The target is a DNA-binding helix-turn-helix protein from Solobacterium.

Target sequence: MKYIGGDGIMNYPIVSLSATGDNIRRLRKERKVKTSELADYLGFSDVQAVYKWERGECLPTLENCFALSKYLHVQVEDILVCMDEMPSLFLSLGL

Starting minibinder: SRKMFEQLADRSISSIRKYKEAGDKEKAQNADYIGLLARKTLRKNGMMDLAEKLLEALEEFAAQ

Predicted starting complex, target first:
Amino acid sequence: MKYIGGDGIMNYPIVSLSATGDNIRRLRKERKVKTSELADYLGFSDVQAVYKWERGECLPTLENCFALSKYLHVQVEDILVCMDEMPSLFLSLGL
Amino acid sequence: SRKMFEQLADRSISSIRKYKEAGDKEKAQNADYIGLLARKTLRKNGMMDLAEKLLEALEEFAAQ
């Protein structure tokens, strides 16, 4: 069983894995950066982590997000994509 | 309203600090993601001072 009921279960609160992955790939390609170059910058031994992000299989950590933001010249919060509206974010924080 | 955004920023910072200090890696990671999304929301709504306060906290916690 994945989620029970609506969107209130908060393992990855309102982040879309697929949209975030698409966003990382788009940002990387717009800057003409190869996956190998990105992996090298991040200190990875191979490209698998970058592929996993781009395929929506996992999310970059906060440290990865900061490194990506610097390399790709975006704001740090532009790496993750929210799949839900602001009320869902507020509910996640108990507001 | 600005009060709602103040609570968003303050609750984000509190959650990140709480789970980092507790050593709960999974909850800390989730709080980090909520914090990034909260900052995005604050910027989109013109709350630049609150967004910067939250960014400082995010940067501090990423260094730990």

Nothing here is measured in a laboratory: all structures and effects on binding are computed predictions.

## Mutant 1

Is the starting binder improved by L55->F and L58->N?

Result: It appears not; predicted binding worsens greatly. In helix 3, binder L55 rests on target F66, and L58 on target L62 and F66. The mutant has no reliable pose. Polar asparagine may suit this greasy patch poorly, or phenylalanine may crowd it. The starting design remains the incumbent.

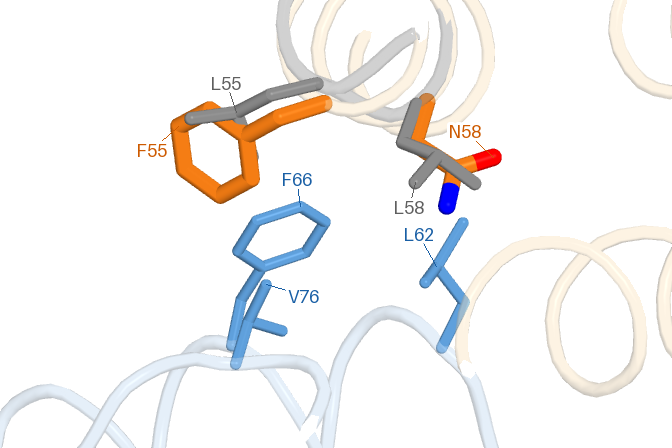
L55->F and L58->N on the earlier pose, with old side chains gray, new ones orange, and target L62, F66 and V76 blue. Here and below, any dashes link polar atoms that lie close in one sampled model; a bond that most other predictions lack is treated as absent in the text.

## Mutant 2

Would D32->L be a step backward for this binder?

Result: No, the prediction is more like standing still. Either side chain at this helix 2 position touches target L62. Binder R39 and R43 gain contacts with target Q75, E77 and D78, while binder L8 loses target L95 and binder L36 loses target C65. These shifts may cancel, and the change is not kept.

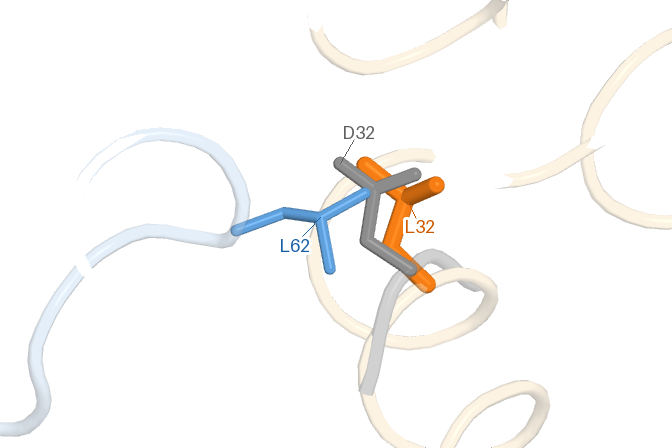
D32->L beside target L62.

## Mutant 3

What impact do L58->V and A62->E have on binding strength?

Result: Predicted strength decreases sharply. Both original helix 3 residues lie against target L62 and F66, and the mutant cannot be placed with confidence. Valine has less reach and favors helices less, while glutamate brings charge to a nonpolar surface. Either could be responsible, and neither is kept.

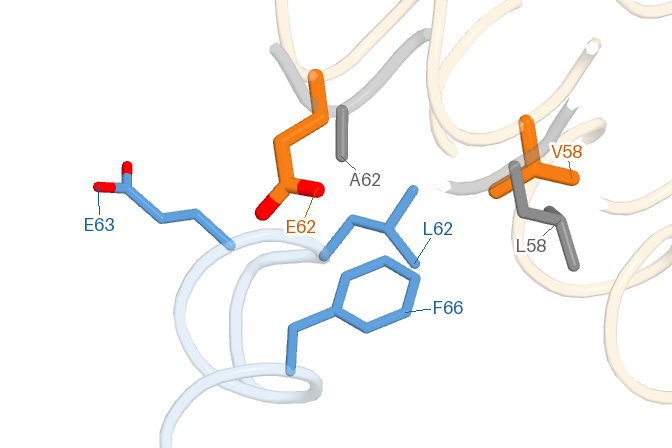
L58->V and A62->E with target L62, E63 and F66.

## Mutant 4

Is this binder improved by L36->M and L55->V?

Result: It appears not; modelled binding is far weaker. Binder L36, in helix 2, nestles among target L62, C65, V76, E77 and L80, while binder L55 meets target F66. No dependable pose emerges. Flexible methionine may fit the pocket less snugly, or valine may fall short of F66. The incumbent stays.

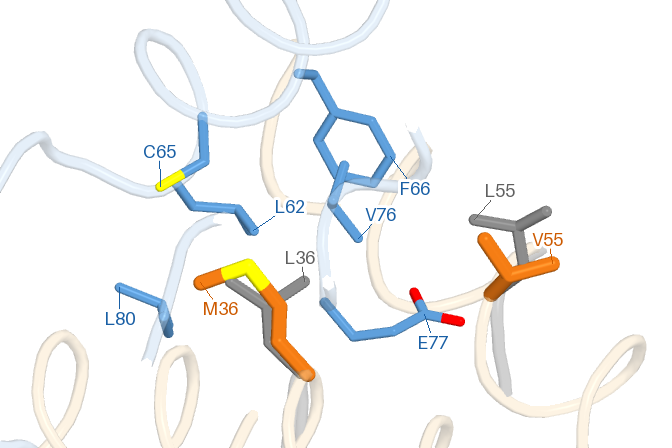
L36->M and L55->V among target L62, C65, F66, V76, E77 and L80.

## Mutant 5

Would R11->K be a step backward?

Result: No, a predicted step forward. Binder R11, in helix 1, lies along target L93 and L95 and hydrogen-bonds to the backbone of L93. Lysine gives up that bond but still touches both leucines, as its hydrocarbon stem allows. Elsewhere, binder R39 gains a hydrogen bond to target Q75, though mutant 2 gains it too without benefit, so the contacts do not fully explain the improvement. This mutant becomes the incumbent.

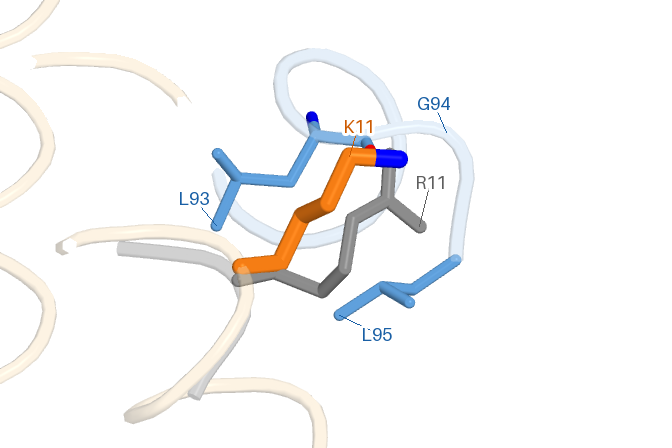
R11->K beside target L93, G94 and L95.

## Mutant 6

How do N30->W and A38->Y affect binding strength?

Result: Computed strength falls steeply. In helix 2, binder N30 only grazes target I9, M10 and Y12, and binder A38 sits against target L89. The mutant's placement is uncertain, but one or both aromatic rings may need more room than is available. Both changes are dropped.

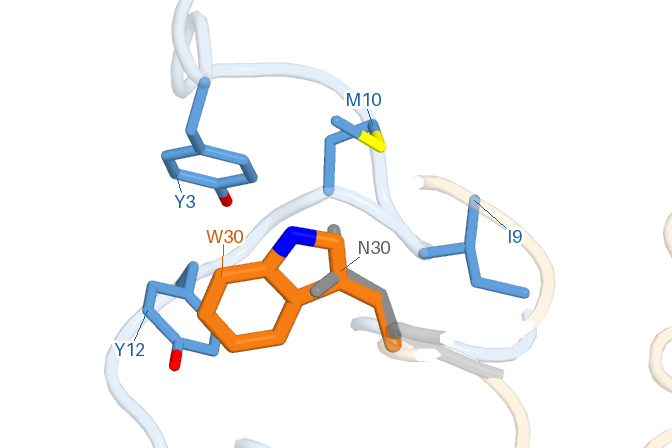
N30->W on the earlier pose, with target Y3, I9, M10 and Y12.

## Mutant 7

Is this binder improved by M4->F and R39->Y?

Result: It appears not; predicted binding is much worse. Binder M4, in helix 1, touches target F90. Binder R39, in helix 2, hydrogen-bonds to target Q75 and forms a salt bridge with target E77. Tyrosine cannot supply that positive charge, a plausible cost, though without a trustworthy pose the rigid ring at position 4 is also suspect. The incumbent stands.

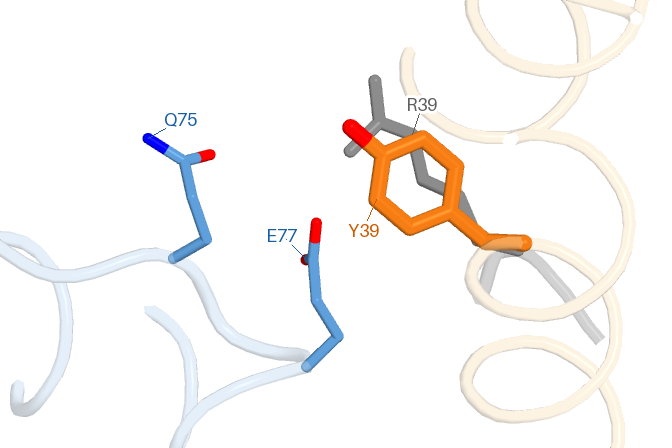
R39->Y with target Q75 and E77.

## Mutant 8

Would S15->F with L58->V set this binder back?

Result: Yes, modelled binding worsens greatly. Binder S15, in helix 1, brushes target I9 and L93, while binder L58 leans on target L62 and F66. The new contacts cannot be assigned reliably. Valine at 58 also appears in mutant 3, which casts suspicion on it, but neither mutant isolates it. Neither change is kept.

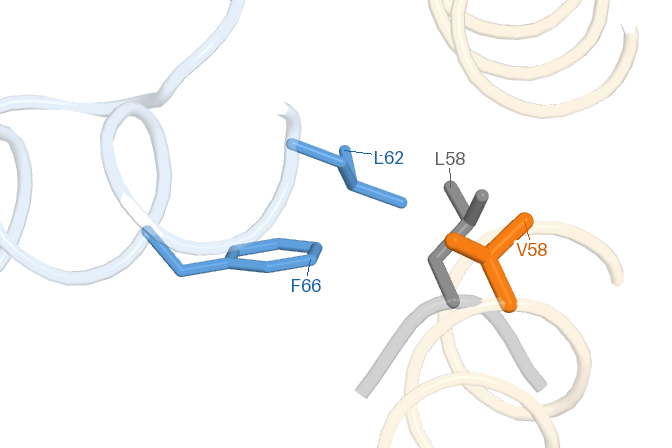
L58->V beside target L62 and F66.

## Mutant 9

What is the impact of L58->Y alone on binding strength?

Result: Predicted strength decreases sharply. Tyrosine reaches the same target residues as leucine, L62 and F66, so the contacts alone do not explain the loss. Together with the asparagine and valine mutants, this suggests that the site prefers leucine's particular size and nonpolar shape. The incumbent retains L58.

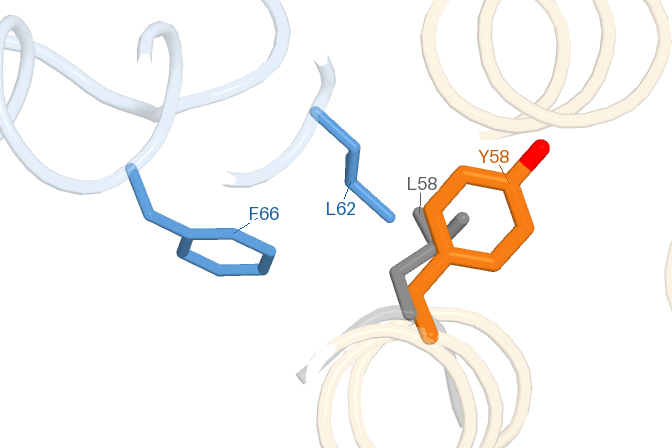
L58->Y beside target L62 and F66.

## Mutant 10

Is this binder improved by S12->Y?

Result: It appears not; computed binding is far poorer. Binder S12, in helix 1, makes only glancing contact with target L93, and the mutant finds no convincing pose. A large ring may not fit where serine sits, whether against the target or within the binder. The serine stays.

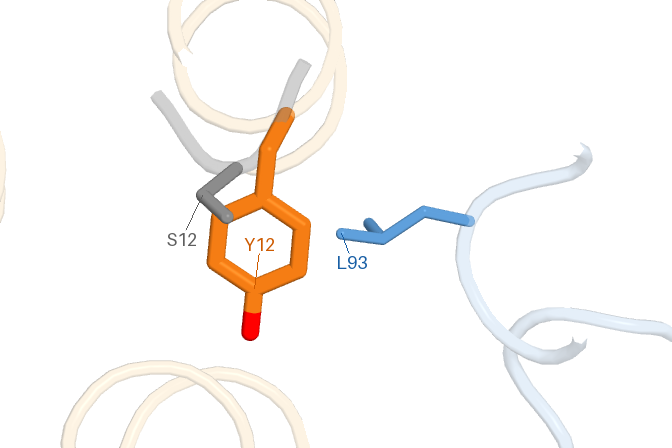
S12->Y on the earlier pose, near target L93.

## Mutant 11

Would K11->I and S15->P be a step backward?

Result: Yes, a large one in the prediction. Isoleucine preserves lysine's contacts with target L93 and L95, but proline loses serine's faint touch on target I9 and L93. Binder Q7, L37 and L58 also lose target L95, I14 and L62, respectively. Proline lacks the backbone hydrogen that a helix uses for bonding, so it may distort helix 1, although isoleucine could share the blame. The incumbent holds.

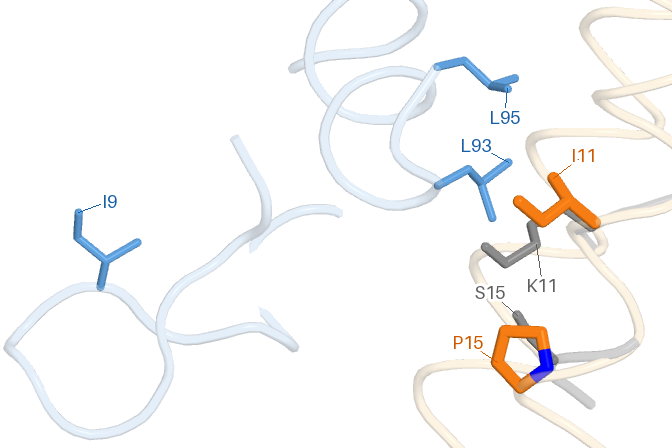
K11->I and S15->P with target I9, L93 and L95.

## Mutant 12

What do K20->R and K53->Y do to binding strength?

Result: Predicted strength increases. Neither binder K20, in helix 1, nor K53, in helix 3, has a lasting target contact. Afterward, R20 just reaches target L62, and Y53 still has no steady partner. Binder I34 gains target P13, while binder L37 loses target I14 and binder L58 loses target L62. These contacts offer no clear explanation; the effect may be indirect, through how the helices settle. Both changes join K11 in the new incumbent.

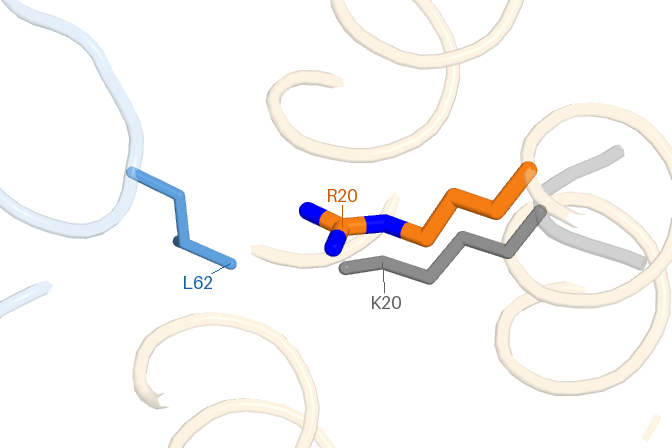
K20->R near target L62.

## Mutant 13

Is this binder improved by L36->N?

Result: It appears not; expected binding weakens severely. Binder L36 fills the largely nonpolar pocket of target L62, C65, V76, E77 and L80, and no reliable pose survives its replacement. Asparagine is polar and probably costly to bury there. This single change shows that the position matters, consistent with mutant 4. The leucine stays.

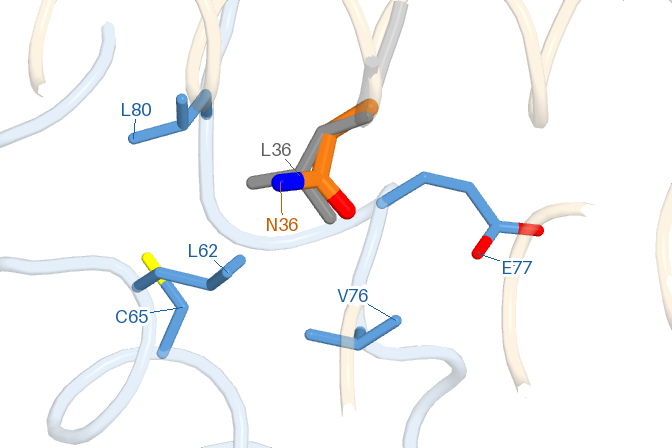
L36->N on the earlier pose, among target L62, C65, V76, E77 and L80.

## Mutant 14

Would F61->D and A62->Y be a step backward?

Result: Yes, predicted binding worsens greatly. In helix 3, binder F61 skims target L62, whereas aspartate makes no steady contact. Tyrosine keeps alanine's partners, target L62 and F66, and adds target E63. Binder L58 shifts from target F66 to L62, and binder I34 loses target P13. The bulky ring may displace the helix, or losing F61 may loosen the binder's own packing. Both changes are discarded.

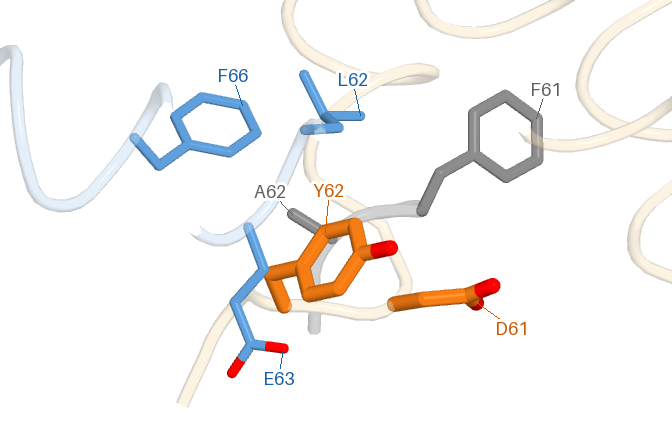
F61->D and A62->Y with target L62, E63 and F66, the old binder laid onto the new pose.

## Mutant 15

What impact do Y33->D and E59->Y have on binding strength?

Result: Modelled strength drops steeply. Binder Y33, in helix 2, presses against target L59 and L80 and hydrogen-bonds to the backbone of target P60. Binder E59, in helix 3, touches target F66. The mutant's pose is unresolved. Short, charged aspartate probably cannot fill either of tyrosine's roles, but its effect cannot be separated from that of E59->Y. The incumbent stays.

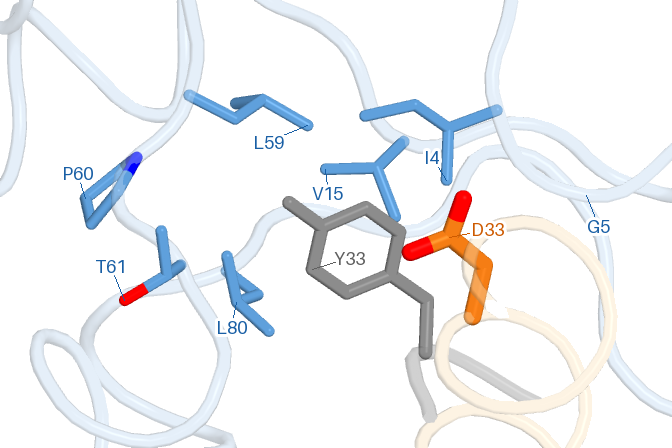
Y33->D with target residues including L59, P60 and L80.

## Mutant 16

Is this binder improved by S15->M and Y19->I?

Result: It appears not; predicted binding is about the same. In helix 1, binder S15 only grazes target L95, while methionine settles against target L93. Position 19 has no steady target contact either way. Binder L8 gains target L95 and binder A38 gains target L89, but binder I34 loses target P13. The added packing brings no evident net benefit, and neither change is kept.

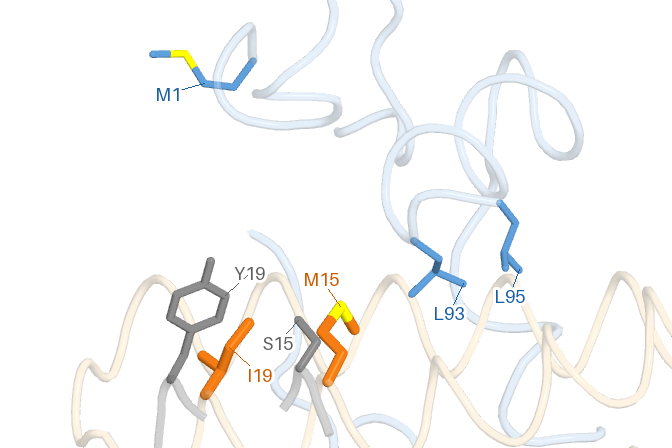
S15->M and Y19->I with target M1, L93 and L95.

## The final incumbent

The best design is mutant 12, carrying R11->K, K20->R and K53->Y. It is predicted to bind far better than the start, with a confidently modelled interface.

Final sequence: SRKMFEQLADKSISSIRKYREAGDKEKAQNADYIGLLARKTLRKNGMMDLAEYLLEALEEFAAQ

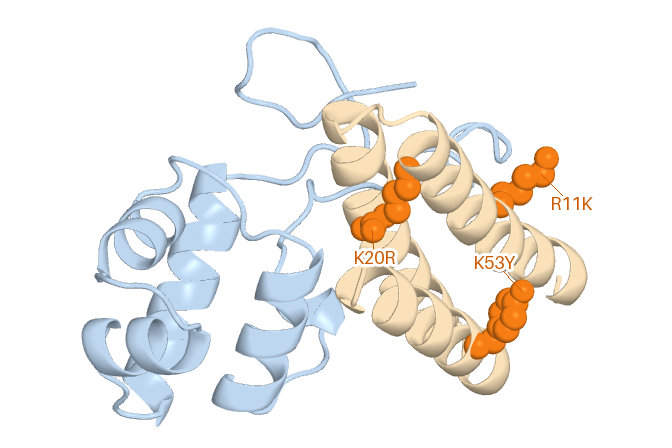
The whole final complex, with the target pale blue, the binder pale orange and side chains that differ from the start as orange spheres.

## What this target wants

The predictions favor a helix 2 that combines nonpolar packing with positive charge. Binder L36 fills the pocket around target C65 and V76, Y33 supplies a ring and a hydrogen bond to the target backbone, and I34 and L37 meet target F90. Binder R39 and R43 pair with target E77, and R43 also with target D78.

On helix 3, the favored residues are leucines at 55 and 58 and a small alanine at 62, all facing target F66. On helix 1, binder M4 and L8 cover the target's nonpolar loop around L89, and lysine is preferred to arginine at 11. Binder R20 and Y53 are favored as a pair, for unclear reasons.

The predictions argue most directly against asparagine at 36 and tyrosine at 12 or 58. Paired changes also suggest avoiding proline in helix 1, bulky rings at 30, 38 or 62, and the loss of binder Y33 or R39.